Client: The target is a bacterial plasmid stabilization system protein of the RelE/ParE family: MKQVVFHPLAEKELIDAAIYYEGQEPDLGEKYLAEVGQAVSFIAQYPEAGFIVRGSLRRLTLPKFPYYLLYRVLGNAQIRVLAVAHHKRRPKYWVDRE

The starting nanobody, numbered sequentially along its chain, is: QVQLVESGGGLVQPGGSLRLSCAASGSISSLNSVGWYRQAPGEQRESVASMFVGGLIVYADSVKGRFTISRDNAKNTVALQMNSLKPEDTAVYYCHALRLGRTPSPDYWGQGTQVTVSS

The predicted pose of the binder on its target:
């Protein structure tokens, strides 16, 4: 299983969204965190499952939340999550995180 | 209220190891996340490693492969095993917890423990 690291801004996005969802409905932030965790575990097992954006950059859409994981597969058996992005954010707002 | 107390900091040579421990007053299994941040003088606090509910573990790129976060539910502690330490790891290390649904803030912080990596 590949080790997964997060860009600091991706981790901030994860936490901010969890706080937002929990404020909307009890336990919704916790459900969001669980879904992200399942998605990260999935790409750790199957790094090529995500849609290719360009080169080694891939994205995987969450099934029940309007978010995607933007990640890069590195040559040293490592996955780097660059963004936990809402579908409505400006396209490629994360371009400077590489 | 959740109280967090860090221990295990100290002075170590480059290449050495330290194990930090964070004790919590409430059950760690009831937290949405628990983990470690660090802050060097004049720098912003940065995430090091966190465990989230549902099994997600997050590491910063700068510590990949060298640090391991773990939980001991029987002792109600979270540990950070720090191996292959570098001078760049010198910082105050803070235990952090997230408990969603708490207002005004879901964040809880420990007092910090100093880690110094110096030859």
């Amino acid at each position: 299983m590949k080790q997964v690291v997060f860009h600091p801004l991706a981790e901030k996005e994860l936490i901010d969204a969890a706080i937002y969802y929990e404020g909307q409905e009890p336990d919704l932030g916790e459900k969001y965190l669980a879904e992200v965790g399942q998605a990260v575990s999935f790409i750790a097992q199957y790094p090529e499952a995500g849609f290719i954006v360009r080169g080694s950059l891939r994205r995987l859409t969450l099934p029940k939340f309007p978010y995607y994981l933007l990640y890069r597969v590195l040559g040293n058996a490592q996955i780097r999550v660059l963004a936990v992005a809402h579908h409505k954010r400006r396209p490629k707002y994360w371009v400077d995180r590489e | 209220q959740v109280q967090l107390v860090e221990s295990g900091g100290g002075l170590v040579q480059p290449g050495g190891s330290l194990r930090l421990s964070c004790a919590a007053s409430g059950s760690i299994s009831s937290l949405n996340s628990v983990g470690w941040y660090r802050q060097a003088p004049g720098e912003q606090r940065e995430s090091v490693a966190s465990m989230f509910v549902g099994g997600l573990i997050v590491y910063a790129d700068s510590v990949k492969g060298r640090f391991t976060i773990s939980r001991d539910n029987a002792k109600n502690t979270v540990a950070l095993q720090m191996n292959s330490l570098k001078p760049e790891d010198t910082a105050v290390y803070y235990c952090h917890a997230l408990r969603l649904g708490r207002t005004p803030s879901p964040d809880y912080w420990g007092q910090g423990t100093q880690v110094t990596v110096s030859s």

Consultant: Every structure and binding outcome here comes from prediction, with nothing measured.

Client: The binder's Asn32, in CDR1, grazes target Glu30 and Leu33, while its Ser105, in CDR3, makes no lasting contact. If I introduce Asn32Val/Ser105Thr, does binding go down?

Consultant: No, it is predicted to go up, making this mutant the running best. Val32 settles against target Leu33, Thr105 stays clear, and binder Ser50 loses its hydrogen bond to target Glu11. The added nonpolar contact may help, but neither change is tested alone.

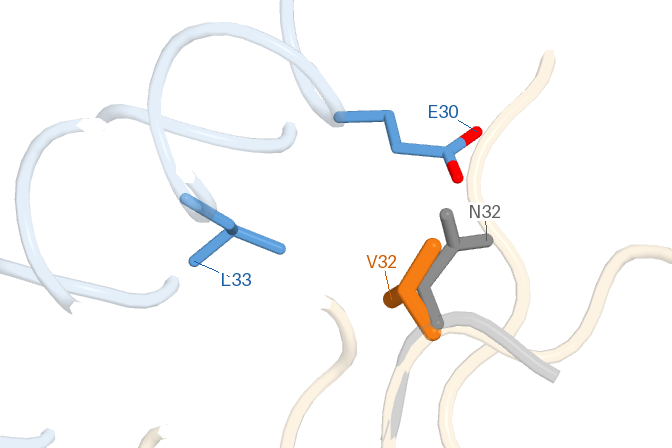
Asn32Val beside target Glu30 and Leu33, with the old side chain gray, the new one orange and target residues blue. The close-ups each come from a single predicted structure, whose polar contacts are dashed; the text goes by what most predictions agree on, which may be fewer bonds.

Client: Tyr59 in CDR2 touches target Gln3 and pairs its backbone with target Val4 and Phe6. In CDR3, Leu98 meets target Ile15 and Arg102 has no regular partner. Might Tyr59Ile/Leu98Gln/Arg102Phe make a weaker binder?

Consultant: Yes, far weaker in the prediction, so the running best stands. No reliable binding arrangement emerges. Polar glutamine may suit target Ile15 poorly, but any of the changes could be responsible.

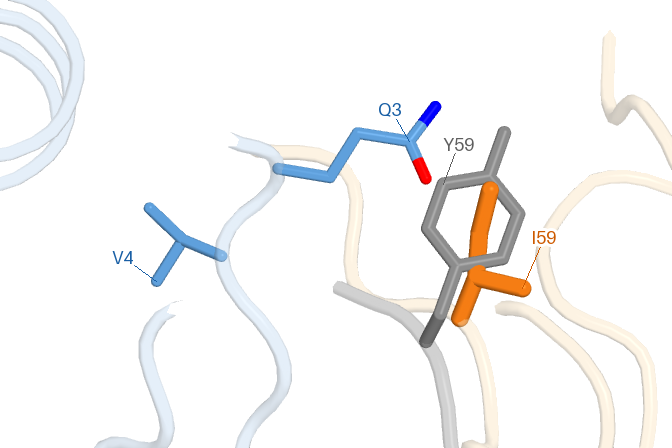
Tyr59Ile with target Gln3 and Val4.

Client: Leu100 in CDR3 lies against Ala18, Ile19, Glu22 and Gly29 in the target's helices. Is binding enhanced by Leu100Ile?

Consultant: No, predicted binding is diminished, and leucine stays. Ile100 reaches the same residues, and binder Val58 even gains contact with target Glu11, so the contacts don't explain the loss. Perhaps branching nearer the backbone fits this spot less well.

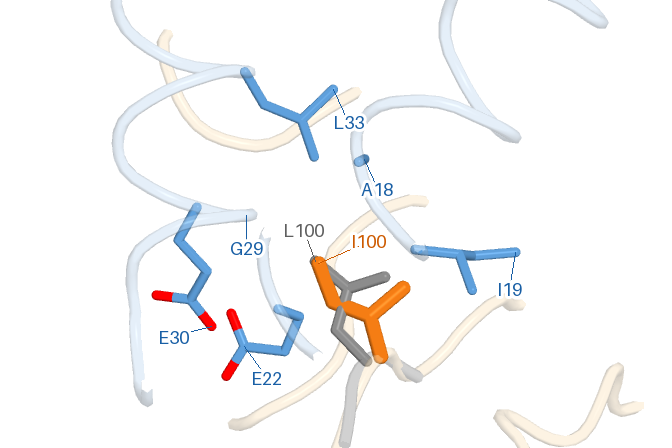
Leu100Ile among target Ala18, Ile19, Glu22 and Gly29.

Client: In CDR2, Ser50 skims target Glu11, Leu56 nestles among target Phe6, Leu14, Gly37 and Val40, and Val58 also touches that Phe6. With Ser50Trp/Leu56Arg/Val58Leu, does binding go down?

Consultant: Yes, it is predicted to drop sharply, with no credible docked structure, and the mutant is discarded. Arg56 would put a charge in a greasy pocket, and Trp50 adds considerable bulk. Either could hurt, and their effects can't be separated from that of Leu58.

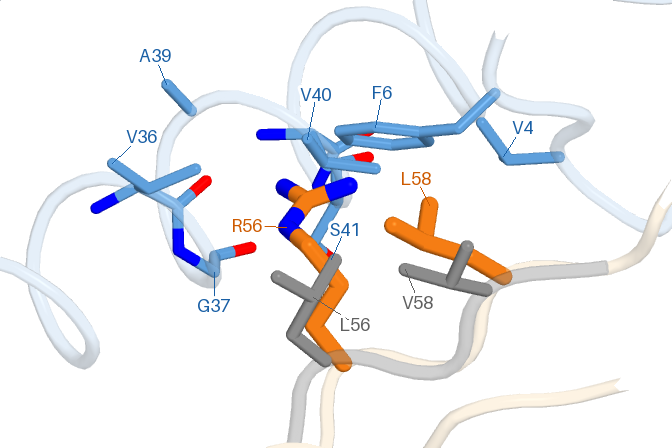
Leu56Arg/Val58Leu laid onto the earlier design's pose, near target Phe6, Gly37 and Val40.

Client: Binder Tyr59 runs along the target's first strand, and Leu98 contacts target Ile15. Could you tell me whether Tyr59Phe/Leu98Phe weakens binding?

Consultant: Yes, the computed binding is weaker, so neither change is kept. Phe59 preserves the tyrosine's contacts, and Phe98 reaches target Ile19 as well as Ile15. However, binder Leu56 loses touch with target Gly37, and binder Phe67 loses a backbone hydrogen bond to target Gln3. The larger ring at 98 may nudge the binder out of place.

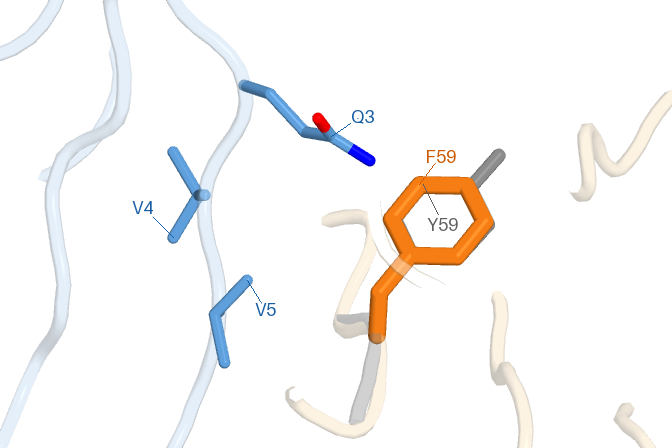
Tyr59Phe with target Gln3, Val4 and Val5.

Client: Pro106 in CDR3 only brushes target Ile19. Does Pro106Val enhance binding?

Consultant: No, predicted binding is essentially unaltered, and the running best keeps proline. Val106 makes no persistent contact, and binder Leu98 slips off target Ile15, suggesting that neither contact is crucial here.

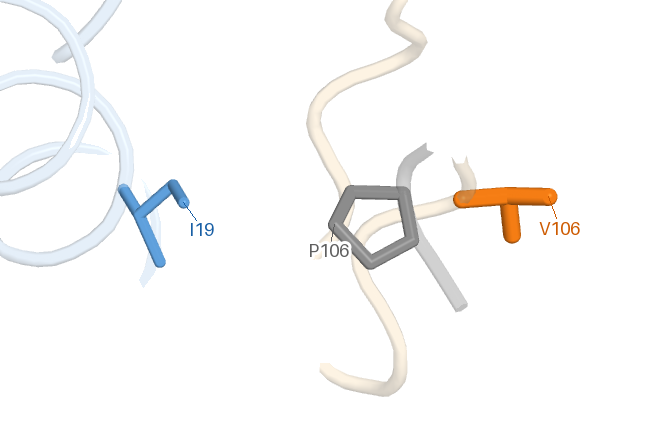
Pro106Val near target Ile19.

Client: Binder Leu56 fills the target's Phe6 pocket, Tyr59 pairs with the strand, and Leu98 touches target Ile15. If I introduce Leu56Ser/Tyr59Phe/Leu98Phe, does binding fall?

Consultant: Yes, steeply in the prediction, and no dependable complex forms, so the running best stays. The two phenylalanines without Ser56 cost less, which points to Leu56Ser for the further loss. Small, polar serine probably leaves the hydrophobic pocket unfilled.

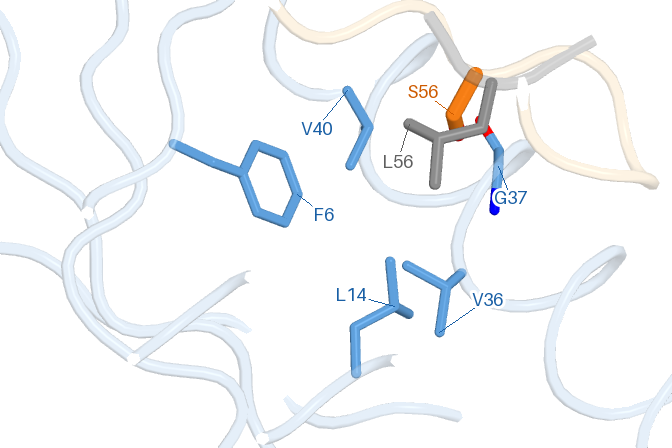
Leu56Ser laid onto the earlier design's pose, facing target Phe6, Leu14, Gly37 and Val40.

Client: Phe52 in CDR2 rests on target Leu14, Ile15 and Leu33, while binder Leu56 occupies its pocket and Leu98 meets that same Ile15. Would Phe52Glu/Leu56Ser/Leu98Phe give a weaker binder?

Consultant: Yes, a much weaker one is predicted, with no trustworthy placement, and it is set aside. Glu52 would bring negative charge onto a hydrophobic patch near target Glu11. That looks unfavorable, though the other changes already appear in a badly weakened mutant.

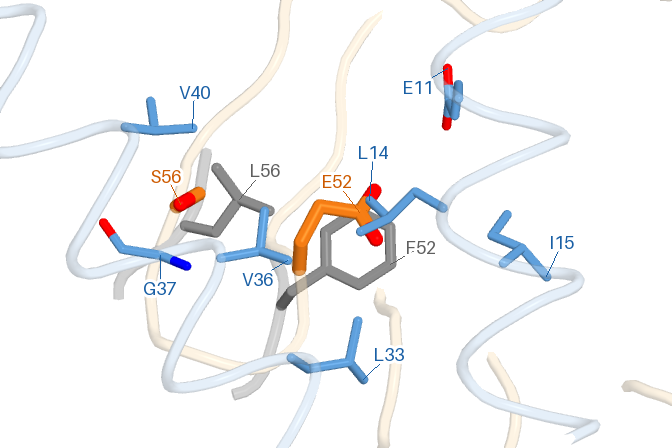
Phe52Glu/Leu56Ser laid onto the earlier design's pose, near target Glu11, Leu14, Ile15, Leu33 and Val40.

Client: Staying with binder Phe52 and its patch of target Leu14, Ile15 and Leu33, is binding enhanced by Phe52Tyr?

Consultant: Yes, predicted binding is enhanced, and this becomes the running best. Tyr52 retains those contacts, and also touches and hydrogen-bonds to target Glu11. Tyrosine likely suits the site because its ring covers the nonpolar surface while its hydroxyl can reach the neighboring carboxylate.

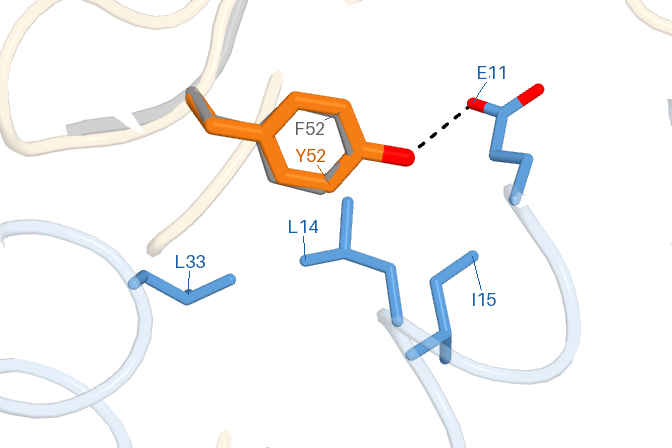
Phe52Tyr with target Glu11, Leu14, Ile15 and Leu33.

Client: Binder Val32 now touches target Glu30 and Leu33, Val58 touches target Phe6, and Arg99 in CDR3 has no stable contact. With Val32Ser/Val58Ala/Arg99Lys, does binding go down?

Consultant: No, the prediction has it going up, and all three changes enter the running best. Ser32 hydrogen-bonds to target Glu30, Ala58 still reaches target Phe6, and Lys99 remains unengaged. Binder Ser50 regains its bond to target Glu11, and binder Thr105 now meets target Ile19. Pairing hydroxyls with glutamates plausibly helps, but no single change can claim the gain.

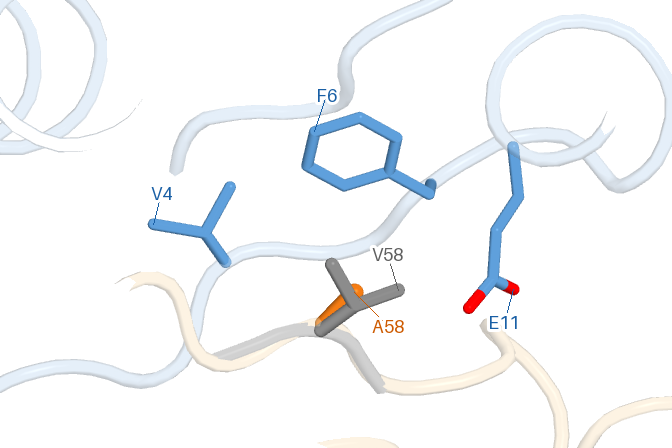
Val58Ala near target Val4, Phe6 and Glu11.

Client: Binder Tyr52 bonds to target Glu11 and covers the adjacent nonpolar patch, Leu56 holds the pocket, and Tyr59 pairs with the strand. I wonder whether Tyr52Val/Leu56Tyr/Tyr59Ala makes a weaker binder.

Consultant: Yes, far weaker as modelled, so it isn't kept. Tyr56 reaches the same pocket residues, but Val52 merely grazes target Ile15, and Ala59 loses the backbone pairing, only skimming target Val5 and Phe6. Gains elsewhere, including a backbone hydrogen bond from binder Gly101 to target Glu22, apparently cannot offset loosening both sites.

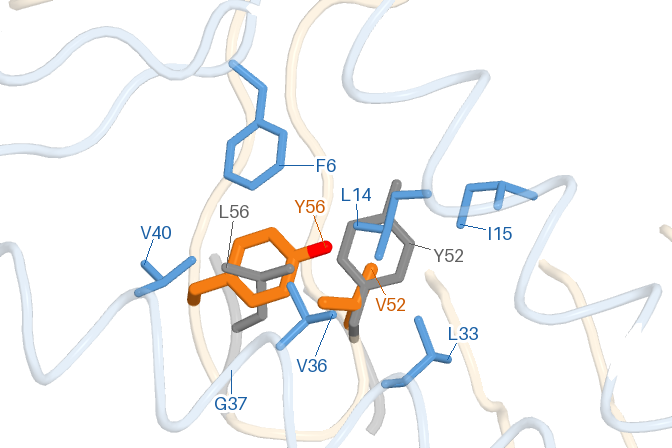
Leu56Tyr/Tyr52Val among target Phe6, Leu14, Ile15, Leu33 and Val40.

Client: Binder Tyr59 touches target Gln3 and makes backbone bonds with target Val4 and Phe6. Is binding enhanced by Tyr59Ser?

Consultant: No, it is predicted to be about the same, and the running best is unchanged. Ser59 keeps the backbone bonds but loses target Gln3. Binder Ile57 and Ile69 pick up that residue, and Ile57 also pairs with target Val4, while some other contacts lapse, including binder Ser50's bond to target Glu11. The ring seems dispensable when the pairing survives and neighbors compensate.

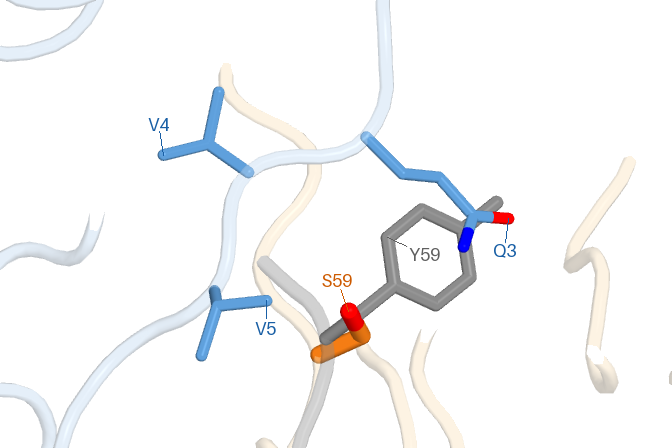
Tyr59Ser with target Gln3, Val4 and Val5.

Client: Binder Tyr59 lines the strand, and Leu100 sits among target Ala18, Ile19, Glu22, Gly29 and now Glu30. If I introduce Tyr59Phe/Leu100Tyr, does binding go down?

Consultant: Yes, predicted binding drops a long way, no convincing complex emerges, and the running best holds. Tyrosine may be too large for leucine's niche between the helices, although Tyr59Phe is never tested alone and could contribute.

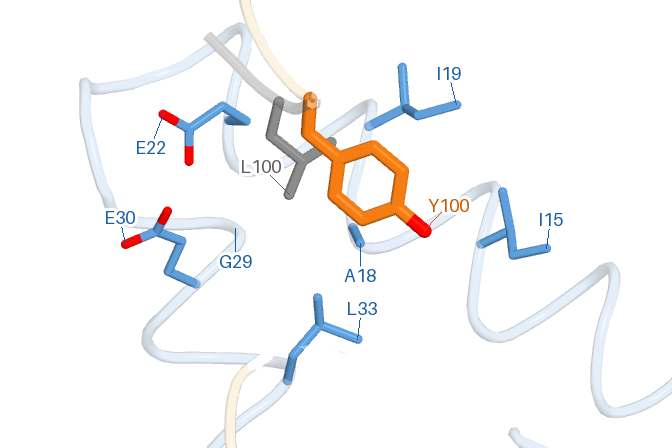
Leu100Tyr among target Ala18, Ile19, Glu22, Gly29 and Glu30.

Client: Given binder Tyr59's contacts with target Gln3, Val4 and Phe6, might Tyr59Arg make a weaker binder?

Consultant: Yes, much weaker by prediction, so tyrosine remains. Arg59 keeps only the backbone bond to target Phe6. Binder Gly65 and Phe67 lose their backbone bonds to target Gln3, and binder Ser50 loses target Glu11, despite some added packing elsewhere. Unlike serine, the long, charged side chain appears to unsettle the strand pairing.

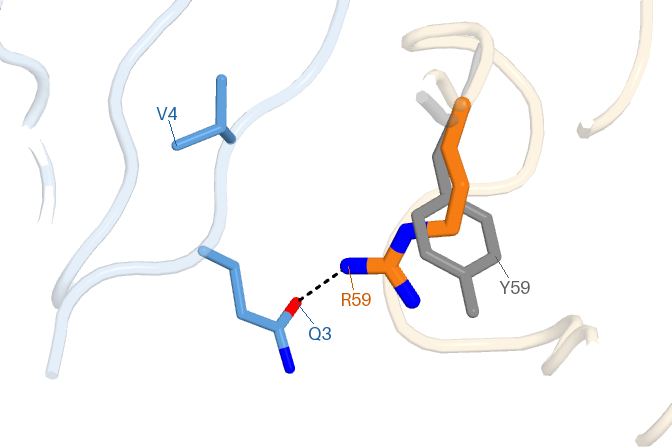
Tyr59Arg with target Gln3 and Val4.

Client: Binder Tyr52 spans target Glu11 and the nonpolar patch, Gly54 in CDR2 just grazes target Ala34, and Leu100 lies between the helices. Does Tyr52Arg/Gly54Glu/Leu100Tyr enhance binding?

Consultant: No, computed binding is greatly diminished, with no reliable docking, and the mutant is dropped. Arginine could in principle pair with target Glu11, but gives up the aromatic ring. Glu54 adds bulk and charge, and Tyr100 may again crowd its site. The cause can't be narrowed to one change.

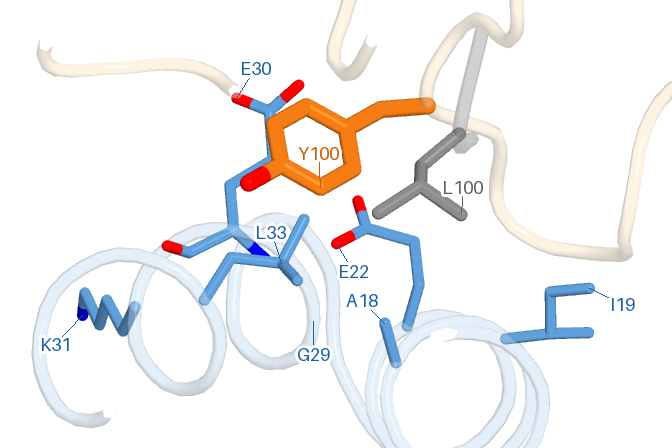
Leu100Tyr laid onto the earlier design's pose, among target Ala18, Ile19, Glu22, Gly29 and Glu30.

Client: Leu31 in CDR1 has no consistent contact with the target. With Leu31Phe, does binding go down?

Consultant: No, it is predicted to hold steady, and the change isn't adopted. Phe31 also stays clear of the target, which probably explains the indifference.

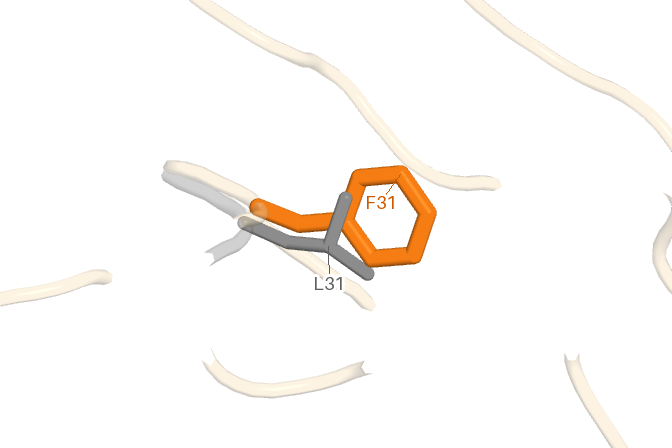
Leu31Phe, with no target residue close enough to be drawn.

Client: Which design comes out best overall?

Consultant: The one carrying Asn32Ser/Phe52Tyr/Val58Ala/Arg99Lys/Ser105Thr relative to the start. It is predicted to bind far better than the starting nanobody, with a confidently modelled interface. Its sequence is: QVQLVESGGGLVQPGGSLRLSCAASGSISSLSSVGWYRQAPGEQRESVASMYVGGLIAYADSVKGRFTISRDNAKNTVALQMNSLKPEDTAVYYCHALKLGRTPTPDYWGQGTQVTVSS

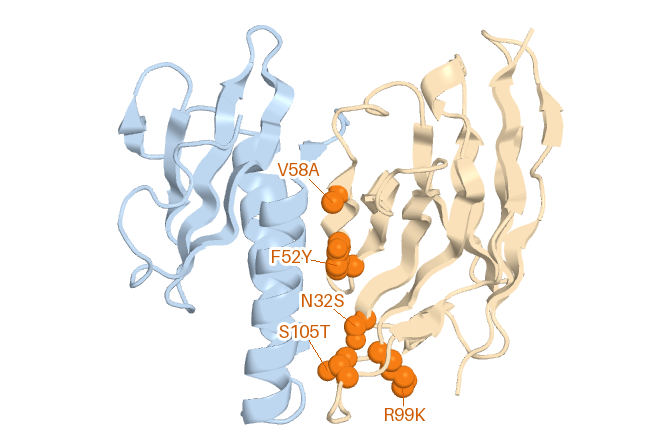
The whole final complex, with the target pale blue, the binder pale orange and side chains that differ from the start as orange spheres.

Client: What does this target want from a binder?

Consultant: The predictions favor well-fitted hydrophobic side chains bordered by hydrogen bonds. On the binder, that means tyrosine at 52, covering target Leu14, Ile15 and Leu33 while bonding to Glu11; leucine at 56, in the pocket of target Phe6, Leu14, Gly37 and Val40; and leucine at 100, between the helices, where even isoleucine does worse.

They also favor intact backbone pairing between binder position 59 and target Val4 and Phe6, which tyrosine or serine supports. Around the edges, the best design uses Ser47 and Ser50 against target Glu11, Ser32 against target Glu30, and framework Asp61 in a salt bridge with target Arg80, though their individual worth is untested. Binder positions 31 and 106 show no gain from the changes tried.

The predictions argue against arginine at 59 and serine at 56. On less direct evidence, from combined changes, they also disfavor charge at 52 or 56, losing the ring at 52, and aromatic bulk at 98 or 100.